Arginine is the signature residue of the binding site on this target, a DUF2218 domain-containing protein from Kribbella, where it lies among histidines and glutamines on a largely helical surface. A 65-residue minibinder was varied against this site. Every structure and outcome described here was computed rather than measured.

Target sequence: MPALEAHVETPRADRYRSQLTSHLSHGPGGLQVVSESADELVVDLGTATWTIRSTPDHLILHLEADDPGALEQQSTRVAHRVEQLGRRDSLAVVWAAVG

Starting binder: DILKEFEKLSKEDKEKIKKLFEEAMDYFQELFDEEEKKGKYPPKDSPEMQIAKAIWSLYHEFFPN

A model of the two together, with the target as the first chain:
């Protein structure tokens, strides 16, 4: 399955993941939280699955989708959301192919 | 439909609204930064977090990219 991963250096990774949990709600058919644990959030984007993990110094973003076009489209969407949320820290999402 | 009413606004008005949303989002991030320094980061269902969530969500509906 096509996948992209980004490692975003920040001392606020736990906070950003928690904020994404609180900010991801568009009702049925939108962004939906699939699962949540102490350091991981899994979100269903419809055409892709977005996994957000946090460590003390990194926010780790993983996107996977069956369709490469959907993967690219959702990667742009996800990056903009993270960069906007973290604009005070100048967060930058740089995707790398995985698998 | 709020998105259709938003799209009827002039380009100038849309840009002004965008800046107001971004200022509000910055306000809440600064508020949360200060509470985090005090060890009192607001819980997920606090009034401040609920309002911040609504603003952020609507911002991305109005300005998807």
């Amino acid at each position: 399955m096509p996948a992209l991963e980004a490692h975003v250096e920040t001392p606020r990774a736990d906070r950003y993941r928690s904020q994404l949990t609180s900010h991801l709600s568009h009702g049925p058919g939108g962004l939906q939280v699939v699962s949540e644990s102490a350091d991981e959030l899994v979100v269903d984007l419809g055409t892709a699955t977005w996994t957000i993990r946090s460590t003390p110094d990194h926010l780790i973003l993983h996107l996977e989708a069956d369709d490469p076009g959907a993967l690219e489209q959702q990667s742009t969407r996800v990056a903009h959301r993270v960069e906007q949320l973290g604009r005070r820290d100048s967060l930058a999402v740089v995707w790398a192919a995985v698998g | 439909d709020i998105l259709k009413e938003f799209e009827k606004l002039s380009k100038e008005d849309k840009e002004k609204i965008k800046k107001l949303f971004e200022e509000a989002m910055d306000y809440f991030q600064e508020l949360f930064d200060e509470e985090e320094k005090k060890g009192k980061y607001p819980p997920k269902d606090s009034p401040e977090m609920q309002i911040a969530k609504a603003i952020w969500s609507l911002y991305h509906e109005f300005f998807p990219n």

In the starting model, the binder's second helix offered Asp26, Asp33 and Glu36 to the target's Arg12, Arg15, Arg87 and Arg88. Its third helix lay against target Ser22, His23 and Arg81. All mutations below are in the binder, and each variant was made from, and compared with, the best design so far.

## Variant 1

Under Glu22Gln + Ala52Trp + His60Phe, predicted affinity moved upward. In the second helix, Glu22 had only grazed target Gln84 and Arg87, whereas Gln22 hydrogen-bonded to the first and rested against the second. In the third, Ala52 had scarcely reached target His23, but Trp52 covered Gln19 and Leu85. Phe60 kept the histidine's contact with target Arg81 and added His80 and Gln84. Greater nonpolar burial plausibly helped, although no single mutation could be credited. All three were carried forward.

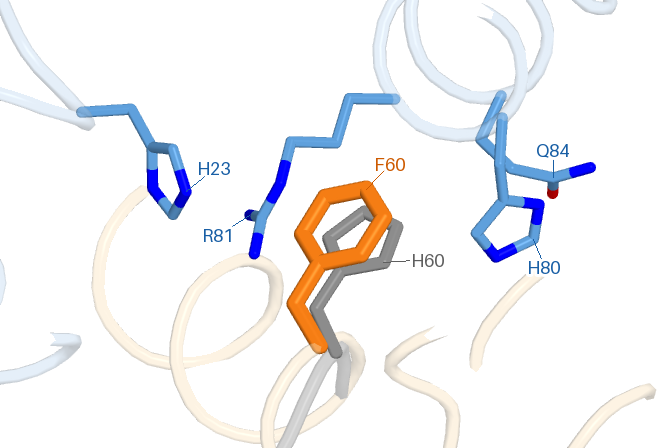
His60Phe beside target His23, His80, Arg81 and Gln84, with the old side chain gray, the new one orange and target residues blue. Only one of the repeated predictions is pictured each time, with dashes for its possible hydrogen bonds; the text goes by what most predictions agree on, which may be fewer bonds.

## Variant 2

For Ala54Val + Trp56Phe, both in the third helix, predicted binding was higher. Position 54 had no lasting target contact before or after. Phe56 retained the tryptophan's contacts with target His23 and Leu85 and added Gln84. The smaller ring may have fitted better, or valine may have acted within the binder. Both were kept.

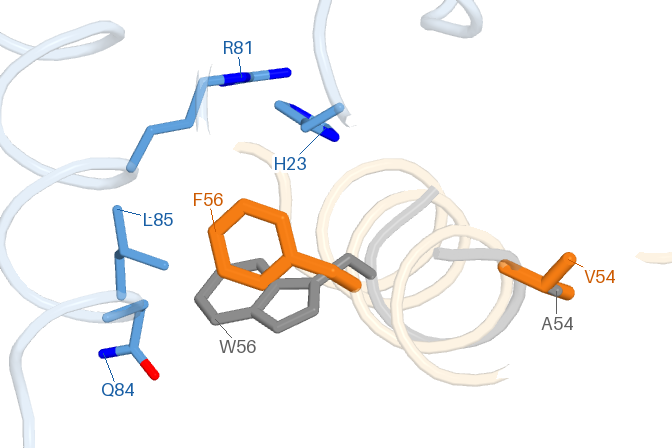
Trp56Phe and Ala54Val, with target His23, Arg81, Gln84 and Leu85.

## Variant 3

When Glu48Pro was introduced, the computed verdict was essentially no change. Neither residue at this third-helix position engaged the target consistently, which probably explained the tolerance. Glu48 stayed.

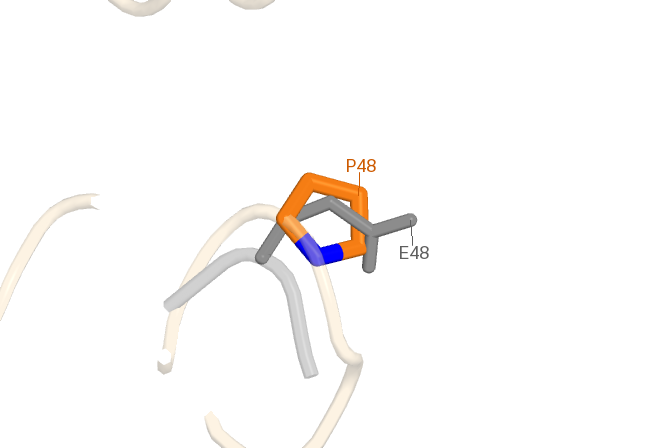
Glu48Pro, with no target residue near enough to draw.

## Variant 4

Per the model, Glu61Ser probably did little to affinity. Glu61, in the third helix, had leaned on target Pro28, and the shorter serine gave up that apparently dispensable contact. The mutation was not adopted at this point.

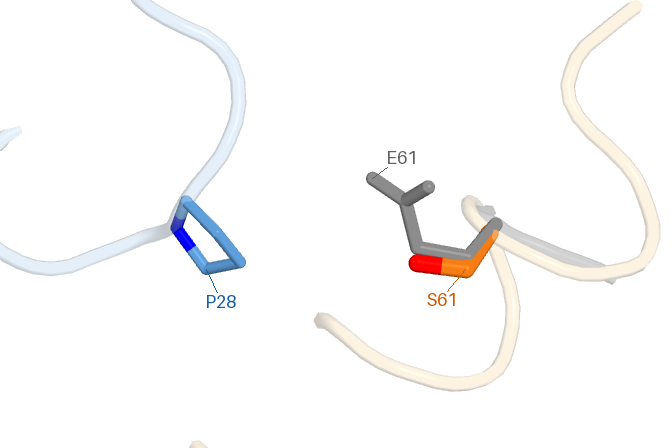
Glu61Ser beside target Pro28.

## Variant 5

Gln22Glu + Phe32Tyr + Trp52Asn + Phe60Trp was predicted to bind far more loosely than the best design so far. Glu22 lost the hydrogen bond to target Gln84, while Tyr32, in the second helix, firmed up a faint contact with Gln19. Asn52 traded the indole's cover of target Gln19 and Leu85 for a hydrogen bond to His23. Trp60 left target His80 and Gln84 for Trp50, keeping Arg81. Lost packing at 52 and excess bulk at 60 were both possible causes, and the set was discarded.

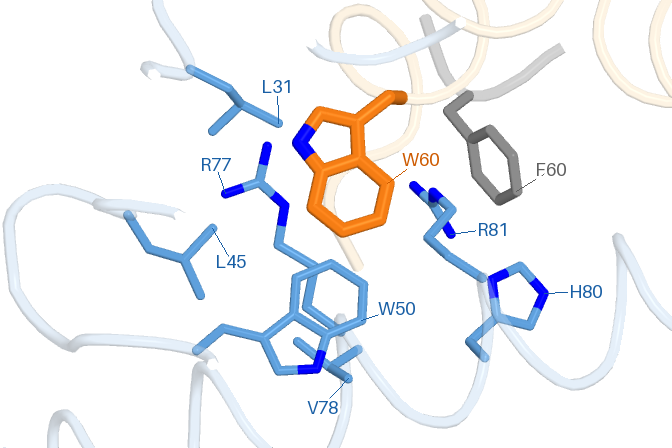
Phe60Trp among target residues including Trp50, His80 and Arg81.

## Variant 6

Under Asn65Gln, predicted affinity barely moved. The binder's terminal asparagine had hydrogen-bonded to target His80, which glutamine only brushed. A bond from a loose chain end may be worth little. Asn65 remained.

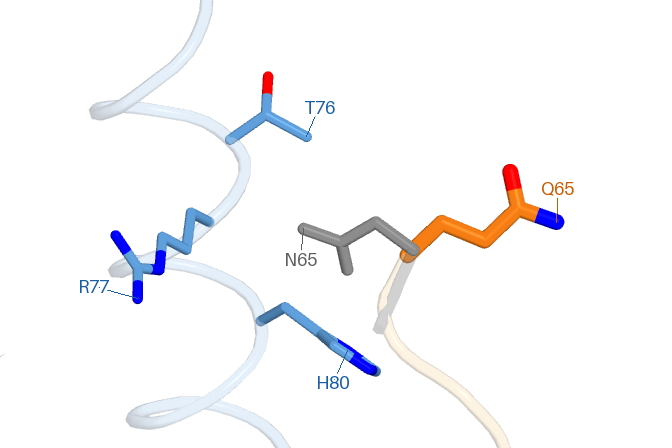
Asn65Gln near target Thr76, Arg77 and His80.

## Variant 7

For Asp33Arg + Glu36Ile + Lys53Arg + Phe63Tyr, predicted binding was far lower. No reliable bound arrangement emerged, so the new contacts were unknown. Asp33 had formed salt bridges with target Arg12, Arg15 and Arg88, and Glu36 with Arg15. Lys53 had lain against target Ser22, and Phe63, in the binder's tail, had skimmed His80. Removing two acids and placing a positive charge among arginines was the likeliest explanation. Nothing was retained.

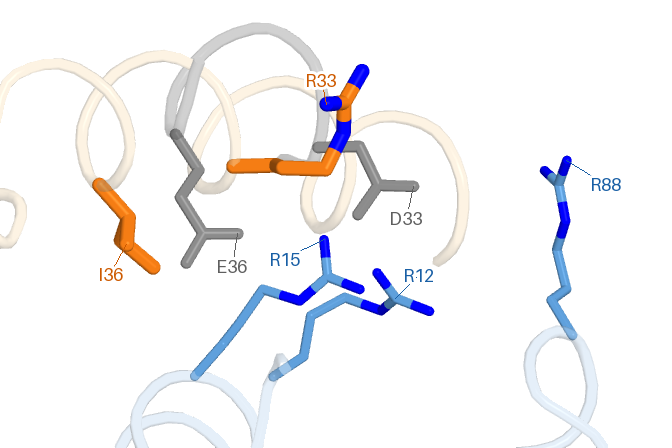
Asp33Arg and Glu36Ile, with target Arg12, Arg15 and Arg88.

## Variant 8

When Gln22Tyr + Glu36Arg + Phe56Leu + Phe60Tyr was introduced, the computed verdict was severe impairment, and the binder could not be placed with confidence. The mutations replaced a hydrogen-bond partner of target Gln84, reversed the charge facing Arg15, and altered the rings lying on His23, Leu85 and Arg81. Repulsion and disturbed packing could each have contributed. The variant was dropped.

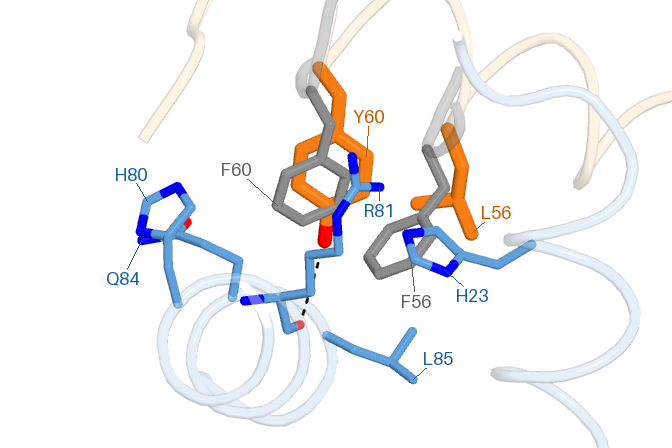
Phe60Tyr and Phe56Leu, with target His23, His80, Arg81, Gln84 and Leu85.

## Variant 9

Per the model, Glu36Ala probably lowered affinity. Alanine could not replace the salt bridge to target Arg15, and binder Gln29 also lost its hydrogen bond to that arginine. This single mutation supported the inference that the acid at 36 was useful, and the glutamate was preserved.

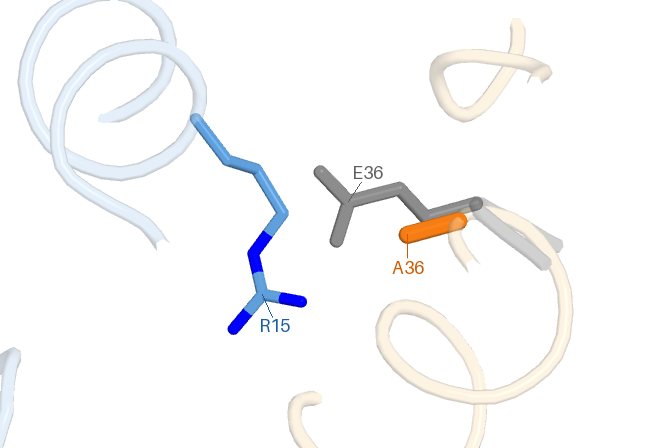
Glu36Ala beside target Arg15.

## Variant 10

Tyr41Lys + Ser57Asn + Glu61Ser + Asn65Gln was predicted to bind more tightly than the best design so far. In the loop between the second and third helices, Lys41 gave up the tyrosine's contact with target Arg15. Asn57, in the third helix, kept the serine's hydrogen bond to target His23 and also nestled against it. Ser61 and Gln65 again shed their predecessors' holds on target Pro28 and His80. Since those two had been neutral alone, position 41 or 57 was the more probable source of the gain. All four were carried forward.

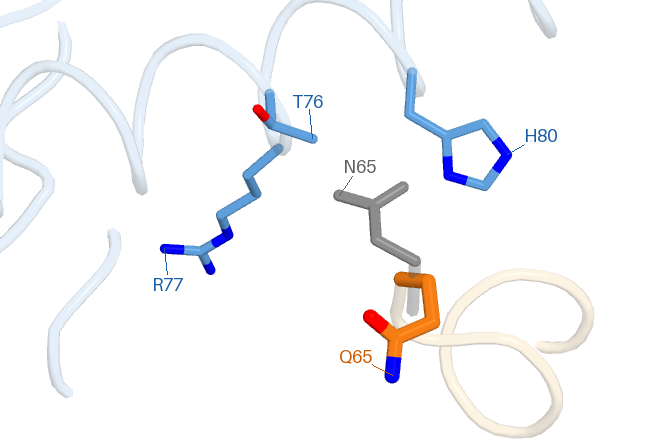
Asn65Gln, with target Thr76, Arg77 and His80.

## Variant 11

Under Gln22Glu + Gln29Leu + Trp52Thr + Phe56Ser, predicted affinity fell steeply, and no dependable complex was obtained. Gln29, in the second helix, had hydrogen-bonded to target Gln19 and the backbone of Leu85, which a leucine side chain cannot do. Threonine and serine replaced the rings covering target Leu85, and the amide that had bonded to Gln84 became an acid. The blame could not be apportioned, and the set was rejected.

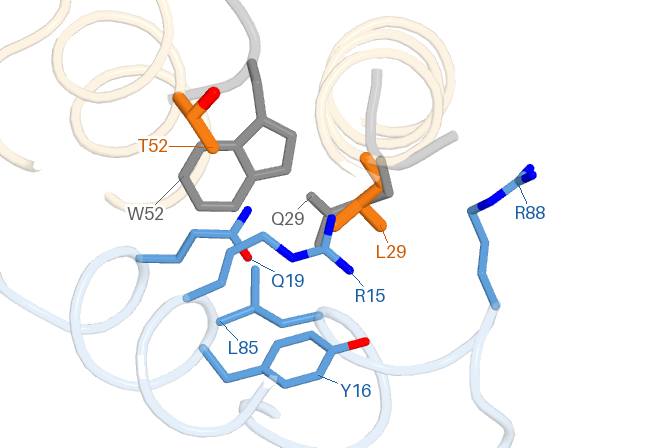
Gln29Leu and Trp52Thr, with target Arg15, Tyr16, Gln19, Leu85 and Arg88.

## Variant 12

For Met25Asn, in the second helix, predicted binding was much lower. Methionine had rested on target Gln84, whereas asparagine hydrogen-bonded to the backbone of Gln84 and Leu85. Meanwhile binder Gln29 lost its own bond to that backbone. The new amide may have displaced a better interaction, and asparagine is also a poorer helix former. Met25 stayed.

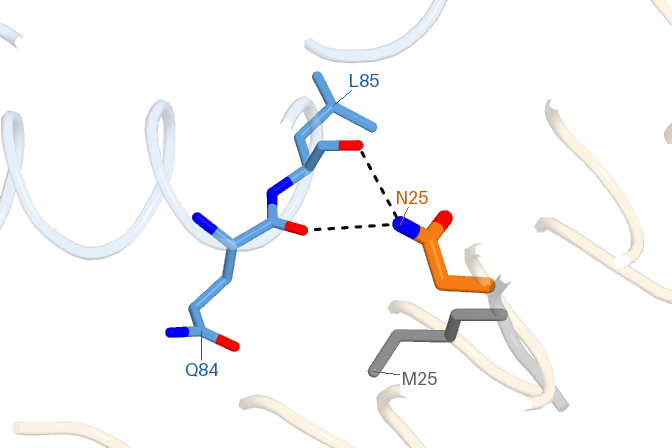
Met25Asn beside target Gln84 and Leu85.

## Variant 13

When Phe60Ile was introduced, the computed verdict was improvement. Isoleucine kept the ring's contacts with target His23 and Arg81 but released His80 and Gln84. The backbone of binder Phe63 gained a hydrogen bond to target His80, while binder Gln22 and Met25 lost their hold on Gln84. The contacts did not fully explain the gain, though a compact side chain may have let the helix seat better. Ile60 was adopted.

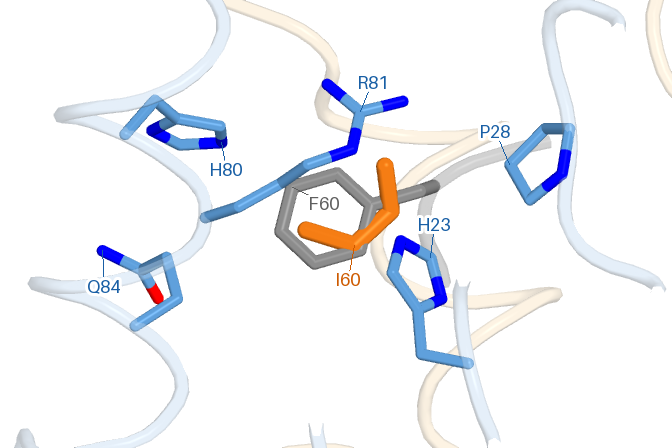
Phe60Ile among target His23, Pro28, His80, Arg81 and Gln84.

## Variant 14

Per the model, Lys19Glu + Met25Asn + Ile60Phe probably lowered affinity greatly. Binder position 19, in the second helix, stayed clear of the target. Asn25 again bonded to the backbone of target Gln84 and Leu85, and binder Gln29 again lost its bond there. Phe60 exchanged target His23 for Gln84, and binder Phe56 and Asn57 also lost their contacts with His23. The result agreed with the single mutations at 25 and 60, and nothing was kept.

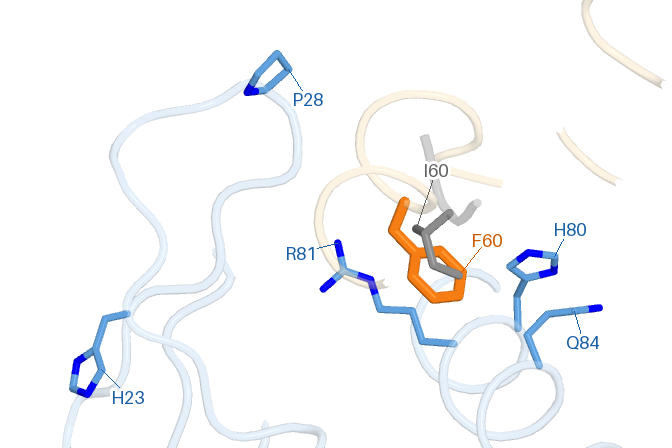
Ile60Phe among target His23, Pro28, His80, Arg81 and Gln84.

## Variant 15

Asp1Ser was predicted to bind on a par with the best design so far. Neither residue at the binder's amino terminus made a stable target contact, and Asp1 was left in place.

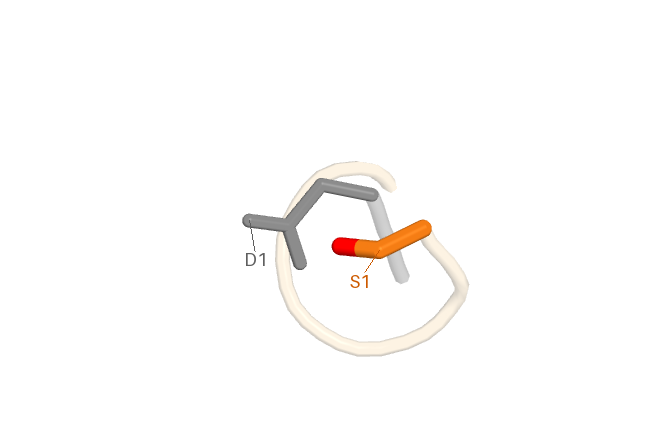
Asp1Ser, with no target residue within drawing range.

## Variant 16

Under Asp26Tyr + Asp33Gln + Phe56Arg + Asn57Arg, predicted affinity dropped sharply, with no trustworthy binding geometry. Asp26 had paired with target Arg87, and Asp33 with Arg12, Arg15 and Arg88. Phe56 and Asn57 had both engaged target His23. Losing acids while adding arginines probably suited this basic surface poorly, and the variant was set aside.

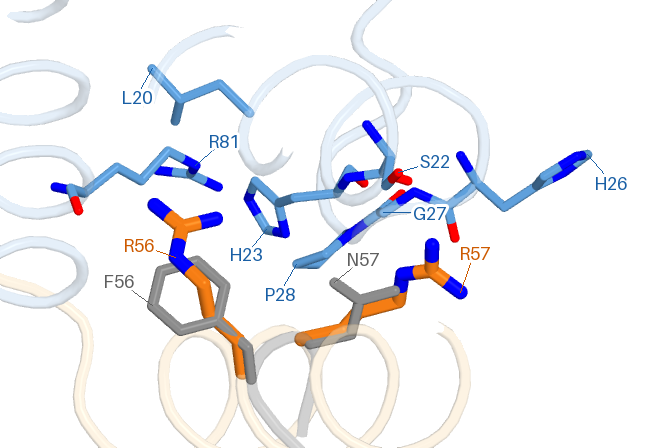
Phe56Arg and Asn57Arg laid onto the earlier design's pose, near target residues including Ser22, His23, His26 and Arg81.

## What the target wants

The best design overall was variant 13, predicted to bind far better than the starting binder: DILKEFEKLSKEDKEKIKKLFQEAMDYFQELFDEEEKKGKKPPKDSPEMQIWKVIFNLYISFFPQ

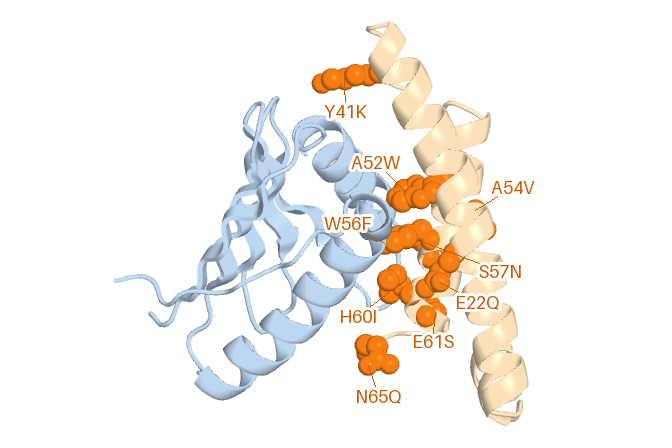
The final complex, with the target pale blue, the binder pale orange and side chains that differ from the start as orange spheres.

The predictions favored acids along the binder's second helix: Asp26 facing target Arg87, Glu30 facing Arg88, Asp33 amid Arg12, Arg15 and Arg88, and Glu36 facing Arg15. Of these, only Glu36 was tested alone. Gln29 supplied an amide for target Gln19 and the Leu85 backbone, with methionine preferred to asparagine at neighboring position 25. In the final model, binder Lys41 and Lys44 also paired with the target's Asp14 and Glu36.

On the third helix, the predictions favored aromatic rings at 52 and 56 over target Leu85, and isoleucine rather than phenylalanine at 60, against His23 and Arg81. Binder Asn57 and Tyr59 offered hydrogen bonds to target His23 and Gln84. Positions 1, 48, 61 and 65 tolerated the substitutions tried.

The changes to avoid, by the same predictions, were loss of the acid at 36 and asparagine at 25. On evidence from combined mutations only, so were positive charges facing the target's arginines and small polar replacements for the rings at 52 and 56.